Minibinder variants against an ester cyclase

Target, the ester cyclase from Rhodospirillaceae bacterium: MSDREQNERLMRDLVDVFWNQQRLDSYDDFFTPDFKIHTGTADYSGKSGMCDGFAGPFFEGFPDLRHEVEFLLIDGDWTALRYHGTGTLTGSYEGLQGSGQKLDYHGTVVLELKDGRIAEAWGHSDLADWVAAHR

Starting binder: SKYRSIKSLLAAIEIFGKKAKSEESKKELVEYLEEAKEEAEKFDDDFEDSEDYKKLKEMIKEYKASFS

Structure prediction before any mutation:
């Protein structure tokens, strides 16, 4: 299996396992210990930043959150992953109280890999726009 | 839709575009950006006046010009 094929599999497994199965305990399978993500509005670092700061609150707001990969580019240890996410707000999220609001958002994340795991990510999406529209 | 939220695509793709080294990756990125532009134009009558469209058009032009 080529490095490109391995990296594609890693990215699809990232979406399927960490994000769509909401398996925060799979962090070490995908990310380095000193992983960093930059979202344009905040930065998160390490397992605590990613799981407790970024992904966990998202999963608590949207227990049925699902992402579909729309486009995946791979160049060596660099990837760009575009996705379409959907869910239903039934918890609390970013000051919103859940009452069944339907999430439909798109985003793109650029990822740098090191030794078969994600070391750094730069993400942007219209999630903040969705939150603002539902305040 | 697959090409909605062009603003989020532009912000993220600028980073990957600067890192891509292979001619194949560069051409794939341009094809994607052109498809995104065409799709957005199809669905949004006001799109051509938006900052996102202007930036997308500039990004495509600049990136294509960087091919040697």
């Amino acid at each position: 299996m080529s490095d490109r094929e391995q990296n594609e599999r890693l990215m699809r497994d990232l979406v399927d396992v960490f994000w769509n199965q909401q398996r925060l305990d799979s962090y070490d399978d995908f990310f380095t210990p000193d992983f960093k993500i930059h979202t344009g509005t905040a930065d998160y670092s390490g397992k605590s930043g990613m799981c407790d700061g970024f992904a966990g609150p998202f999963f608590e707001g949207f227990p049925d959150l699902r992402h579909e990969v729309e486009f995946l580019l791979i160049d060596g240890d660099w990837t760009a992953l575009r996705y379409h996410g959907t869910g239903t707000l039934t918890g609390s999220y970013e000051g919103l109280q859940g009452s069944g609001q339907k999430l439909d958002y798109h985003g793109t994340v650029v990822l740098e890999l090191k030794d078969g795991r994600i070391a750094e990510a730069w993400g942007h999406s219209d999630l903040a726009d969705w939150v603002a529209a539902h305040r | 839709s697959k090409y909605r939220s062009i603003k989020s695509l532009l912000a993220a793709i600028e980073i990957f575009g600067k890192k891509a080294k292979s001619e194949e990756s560069k051409k794939e990125l341009v094809e994607y950006l052109e498809e995104a532009k065409e799709e957005a134009e199809k669905f949004d009558d006001d799109f051509e006046d938006s900052e996102d469209y202007k930036k997308l058009k500039e990004m495509i032009k600049e990136y294509k010009a960087s091919f040697s």

All structures and binding outcomes here were predicted, not measured.

1. The starting binder, the first parent sequence, received Y to P at position 3, I to V at 15, E to K at 28 and Y to M at 32. The variant ranked far worse. Binder K28 brought a like charge near target R4, and M32 lacked tyrosine's hydrogen bond to target R82. The binder's N-terminal loop also lost hydrogen bonds, so no single cause stood out.

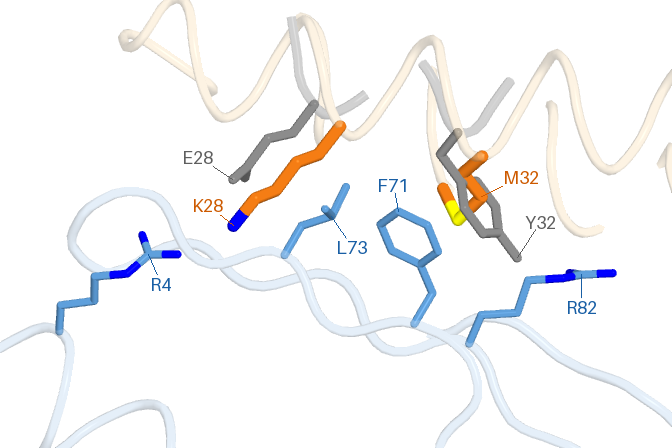
Y to M at position 32 and E to K at 28, with old side chains gray, new ones orange and target R4, F71, L73 and R82 blue. Here and below, any dashes link polar atoms that lie close in one sampled model; a bond that most other predictions lack is treated as absent in the text.

2. F to M at position 16 sharply decreased predicted affinity. The ring had lain against target L73, D75, W78, T79, A80 and V110, whereas methionine reached only W78, A80 and V110. A slender chain probably could not cover this broad, largely hydrophobic patch.

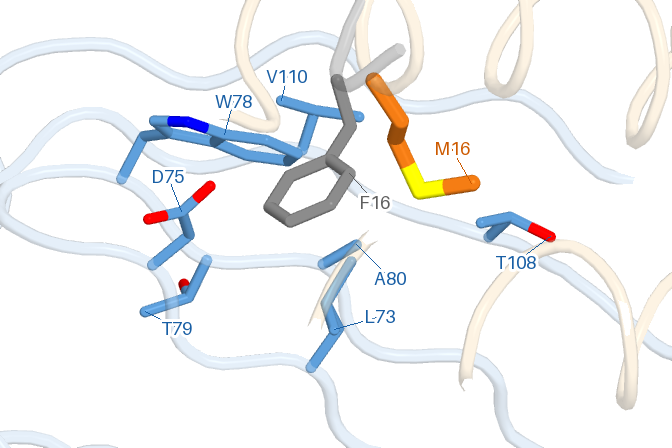
F to M at position 16, with target L73, W78 and V110.

3. With Y to V at position 32, the rank stayed about level, and the parent sequence was kept. Valine still met target F71 but gave up packing and hydrogen bonding with R82, suggesting that those interactions were dispensable.

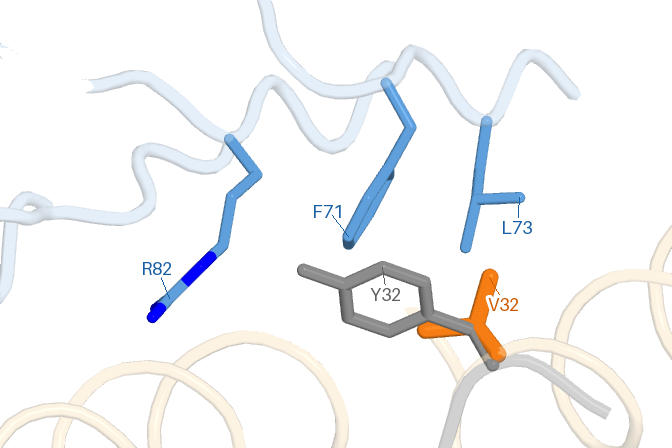
Y to V at position 32, near target F71 and R82.

4. This variant combined A to E at position 11, K to H at 19, S to T at 25 and Y to V at 32. It ranked better and became the parent sequence. The new residues still touched target H124, W78, D75 and F71, respectively, although binder T25 lacked serine's hydrogen bond to target I74. Binder Y3, A12 and F16 gained packing with target F71, H124 and I74, respectively, perhaps reflecting a closer fit. No individual mutation could be credited.

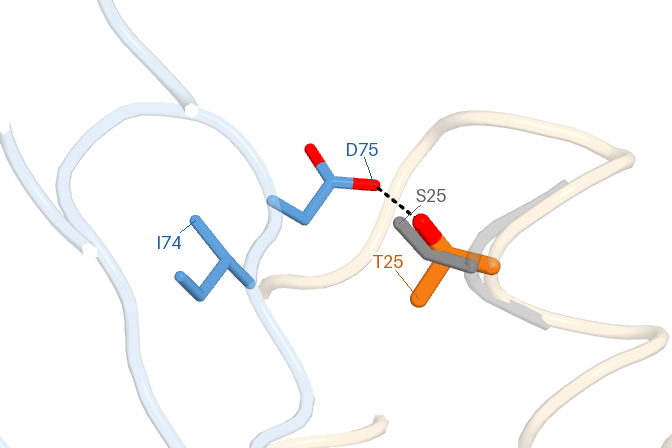
S to T at position 25, beside target I74 and D75.

5. Together, K to V at position 2, R to L at 4, E to A at 11 and H to N at 19 were expected to hurt. Binder positions 2 and 4 lost their backbone hydrogen bonds to target R82, and leucine lay against target D126 and D129 instead. Hydrophobic residues may have suited this polar surface poorly.

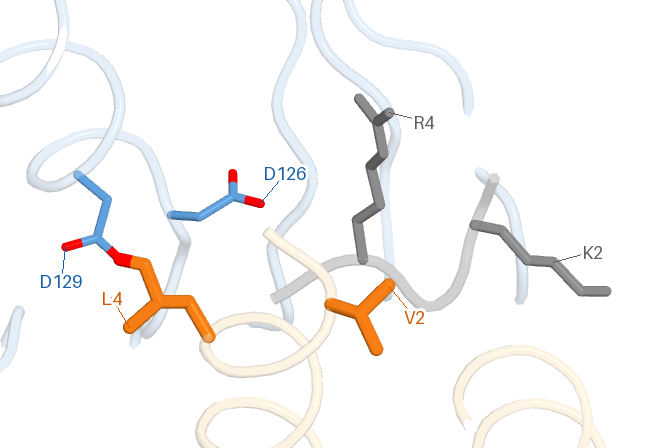
R to L at position 4 and K to V at 2, with target D126 and D129 and the old binder overlaid on the new pose.

6. H to W at position 19 ranked worse. Both rings rested on target W78, so the contacts did not explain the decline.

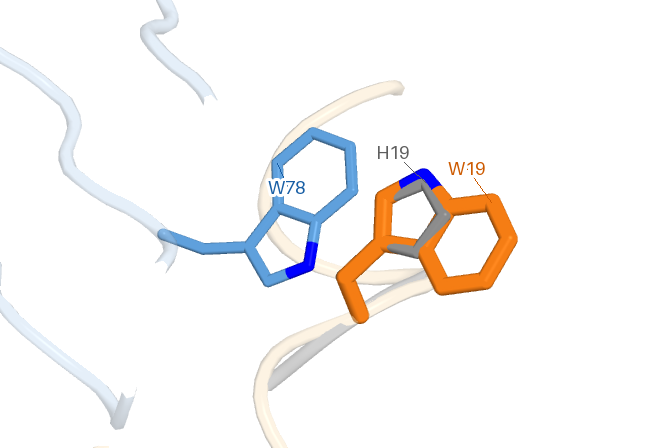
H to W at position 19, beside target W78.

7. After S to T at position 8, F to I at 16, K to H at 21 and S to N at 22, predicted affinity decreased greatly. Isoleucine lost the ring's contacts with target I74 and V110, while the other mutated positions kept theirs. Poorer hydrophobic coverage was a plausible cause.

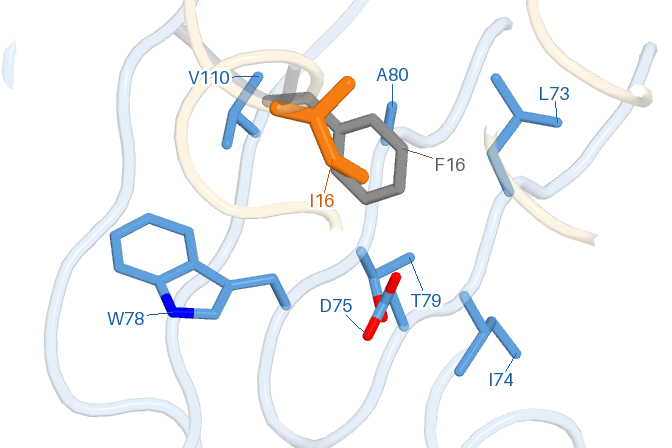
F to I at position 16, with target I74, W78 and V110.

8. The mutations were E to Q at position 11, F to L at 16, A to Y at 20 and K to F at 21. They ranked far below the parent sequence. Of the target patch beneath the former ring, leucine touched only V110. Target D75 also lost its contact with binder position 20 and its backbone hydrogen bond from 21, probably compounding the damage.

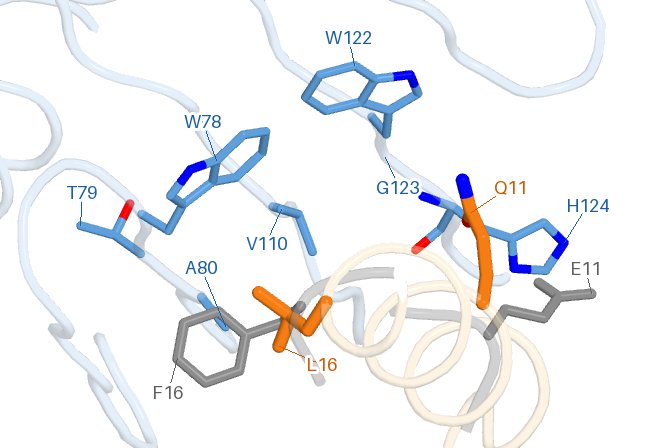
F to L at position 16 and E to Q at 11, with target W78, V110 and H124.

9. K to R at position 21 left predicted affinity essentially unchanged and was not kept. The hydrogen bond to target D75 came from the backbone, which either residue could supply.

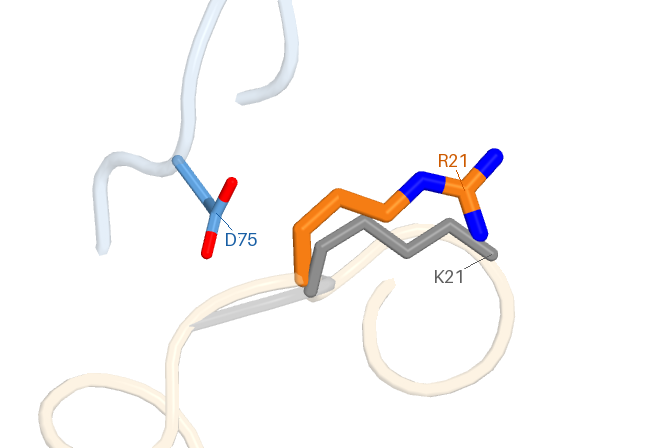
K to R at position 21, near target D75.

10. Combining K to N at position 2, L to K at 9, E to V at 11 and A to F at 12 was expected to hurt badly. Where leucine had touched target R82, lysine placed a like charge. Binder F12 reached target A80 but left H124, and the binder shifted, losing N-terminal hydrogen bonds. Repulsion and added bulk may both have contributed.

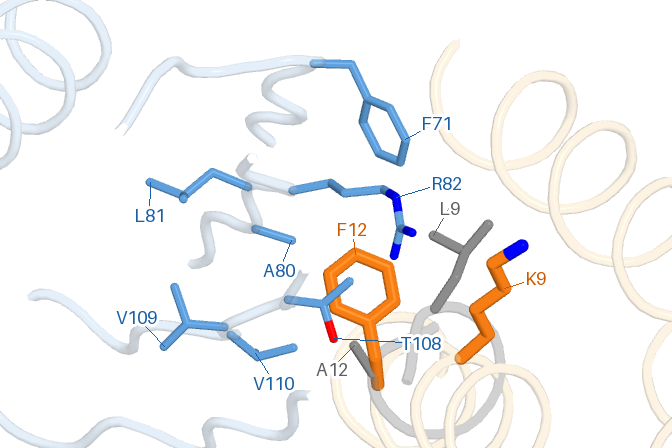
A to F at position 12 and L to K at 9, with target A80, R82 and T108.

11. A variant with S to T at position 1, L to D at 9, S to K at 22 and L to F at 29 ranked worse. Aspartate traded packing against target R82 for a hydrogen bond to T108, and lysine lacked serine's side-chain bond to target D75. The binder moved, its first residue left target H106, and its R4 approached target R82, probably an unfavorable pairing of charges.

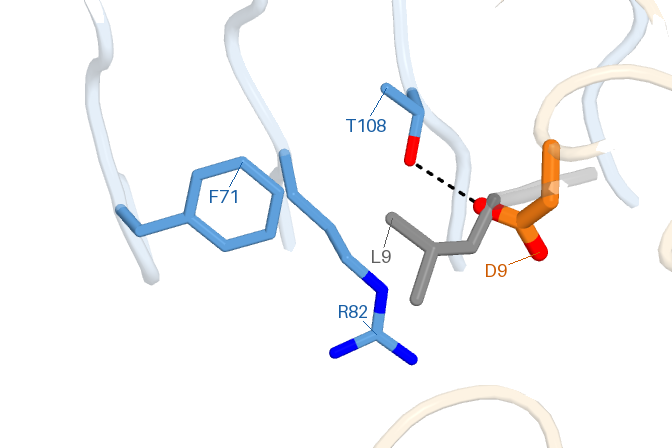
L to D at position 9, near target F71, R82 and T108.

12. A to V at position 20 increased predicted affinity, and this variant became the parent sequence. Valine only grazed target D75, against which alanine had rested. However, binder E24 gained a salt bridge to target R4, and binder T25 a hydrogen bond to the backbone of target I74. The benefit therefore seemed indirect, perhaps through repositioning of the second helix.

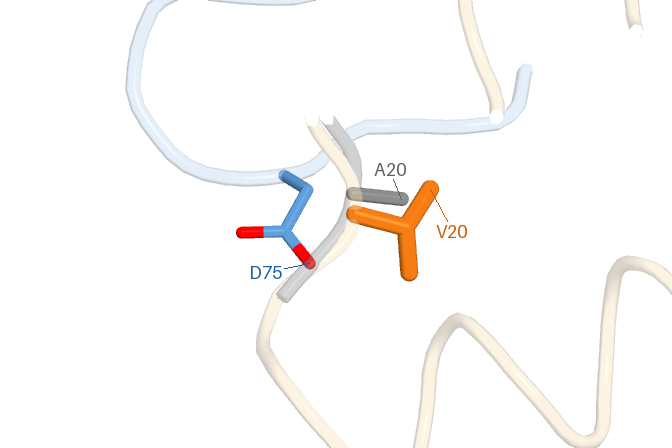
A to V at position 20, beside target D75.

13. Next came S to Q at position 5, F to N at 16, S to I at 22 and T to V at 25. The variant ranked much worse and could not be placed reliably on the target. Its contacts were thus unknown, but it lacked both the hydrophobic ring and the serine hydroxyl that had bonded to target D75.

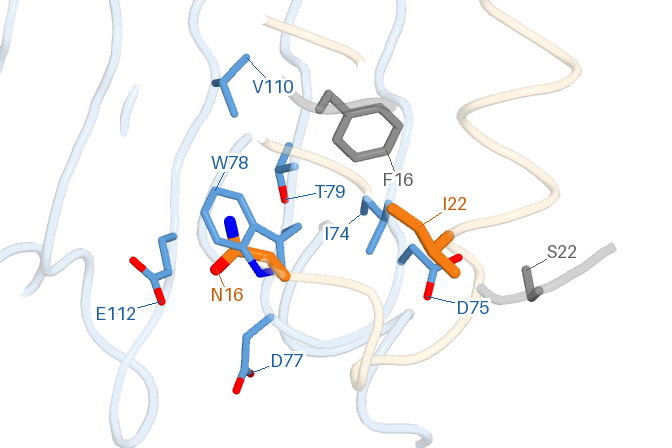
F to N at position 16 and S to I at 22, overlaid on the earlier pose with target D75, W78 and V110.

14. A to S at position 12 was expected neither to help nor to hurt, and alanine was retained. Serine added hydrogen bonds to target H124 and the T108 backbone, which may only have repaid the cost of removing its hydroxyl from water.

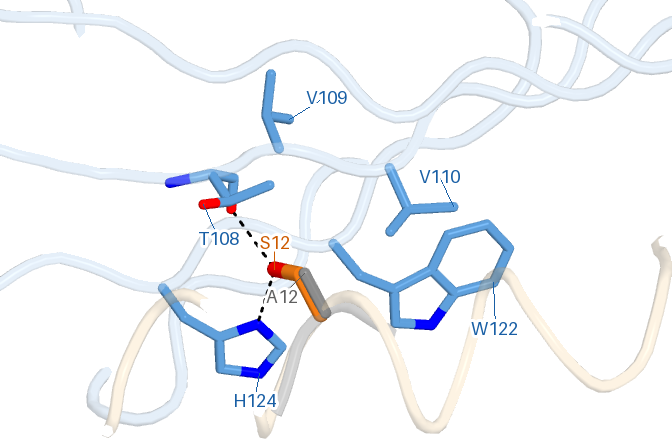
A to S at position 12, with target T108 and H124.

15. With K to F at position 2, S to F at 8, A to V at 12 and V to N at 20, predicted affinity decreased steeply. Binder V12 touched more of the target than alanine had, and binder N20 bonded to target D75. But binder positions 2 and 8 lost hydrogen bonds to target R82, and binder S22 its side-chain bond to target D75, possibly outweighing the gains.

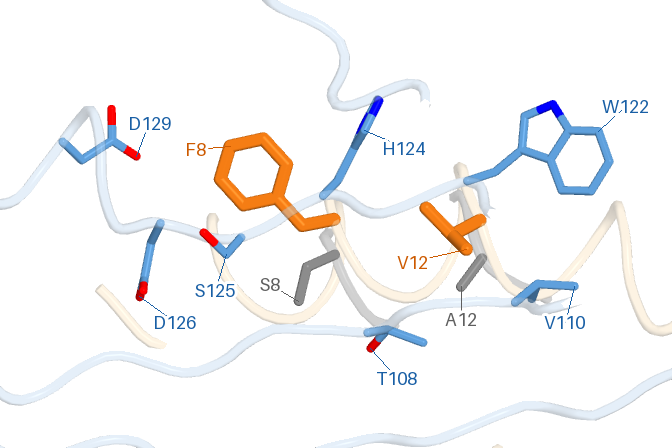
A to V at position 12 and S to F at 8, with target T108, H124 and D126.

16. Y to G at position 3, F to L at 16, V to A at 20 and T to S at 25 together ranked far worse. Leucine retained only target L73 and W78 from the ring's patch. The interactions gained in variant 12 also disappeared, so both changes may have mattered.

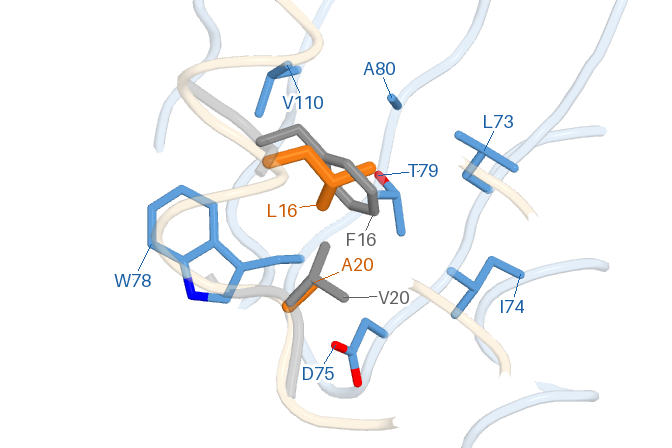
F to L at position 16 and V to A at 20, with target L73, D75 and W78.

17. The set of S to T at position 5, L to F at 9, K to Y at 21 and L to K at 29 was expected to hurt considerably. Phenylalanine sat more fully against target F71 and R82, but binder positions 5 and 8 lost their hydrogen bonds to that arginine. Binder K29 scarcely reached target L73, a nonpolar partner probably better matched by leucine.

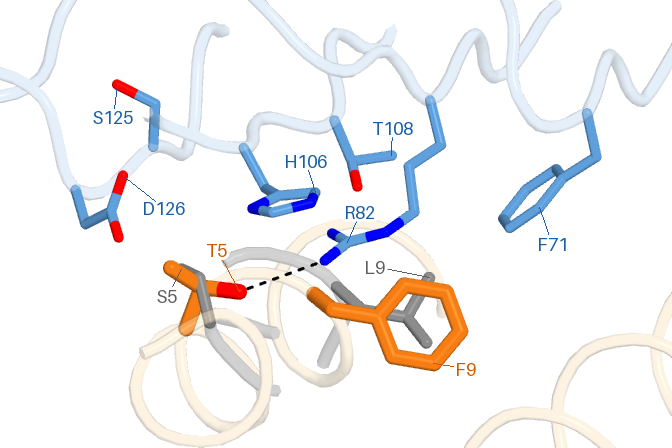
S to T at position 5 and L to F at 9, with target F71, R82 and D126.

18. R to K at position 4, A to M at 12, F to H at 16 and E to D at 28 produced a large decrease in predicted affinity. No dependable binding arrangement emerged. Crowding near target T108 and a more polar ring over the hydrophobic patch were possible reasons.

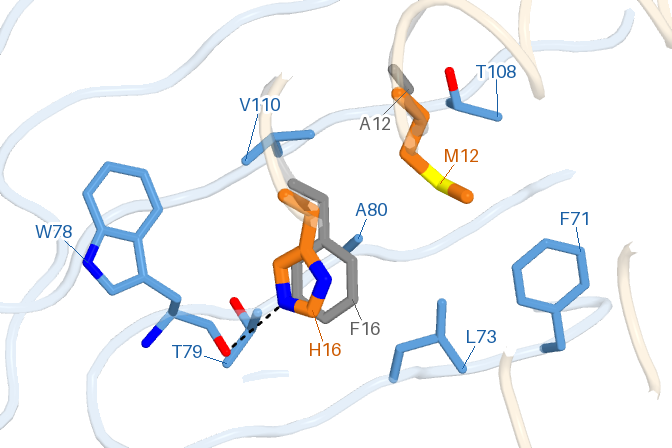
F to H at position 16 and A to M at 12, with target W78, A80 and T108.

19. This variant carried R to H at position 4, L to V at 9, F to I at 16 and E to F at 28. It ranked far worse, with a placement too uncertain to assign contacts. Removing the binder's F16 ring and the side chains that had formed salt bridges with target D104 and R4 plausibly contributed.

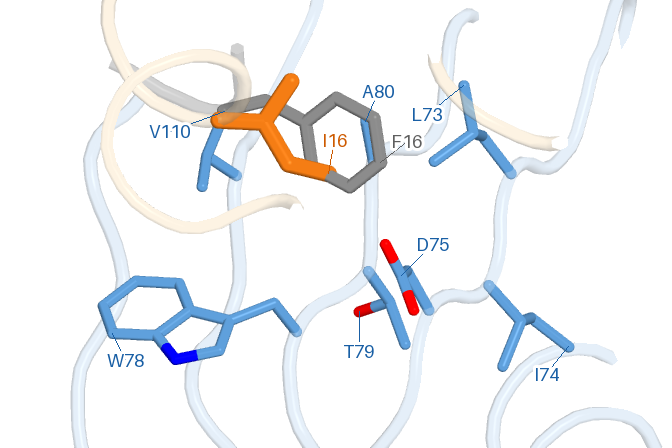
F to I at position 16, with target L73, W78 and V110.

Variant 12 was the best design, ranking above the start with a confidently predicted interface. It carried A to E at position 11, K to H at 19, A to V at 20, S to T at 25 and Y to V at 32.

Final binder: SKYRSIKSLLEAIEIFGKHVKSEETKKELVEVLEEAKEEAEKFDDDFEDSEDYKKLKEMIKEYKASFS

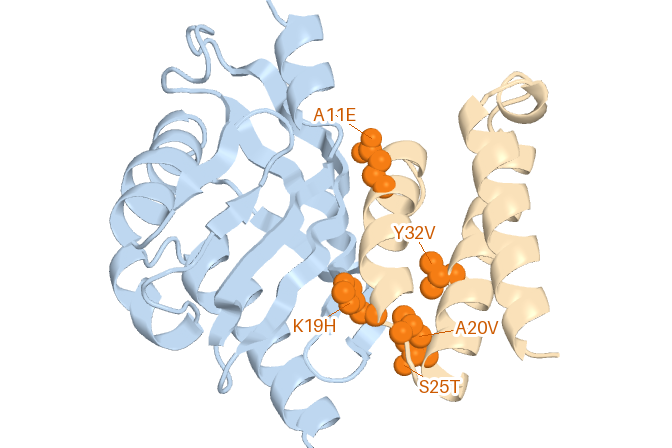
The final complex, with the target pale blue, the binder pale orange and side chains differing from the start as orange spheres.

Overall, the predictions favored phenylalanine at binder position 16, covering the target strands around L73, W78, A80 and V110. Every variant replacing it ranked far worse, although only methionine was tested alone. Nonpolar binder I15, L29 and V32 extended this packing. At binder position 12, small alanine or serine sufficed, while histidine was preferred to tryptophan at 19, and valine to alanine at 20.

Around this core, the favored designs had polar anchors. The binder's N-terminal backbone and S8 bonded to target R82, and binder R4 paired with target D104. Small hydroxyl-bearing residues at binder positions 22 and 25 met target D75 and I74, and glutamates at 24 and 28 paired with target R4. On evidence from combined mutations, the predictions disfavored positive charges close to target R4 or R82, bulky residues at binder positions 8 and 12, and extra packing gained at the expense of these hydrogen bonds.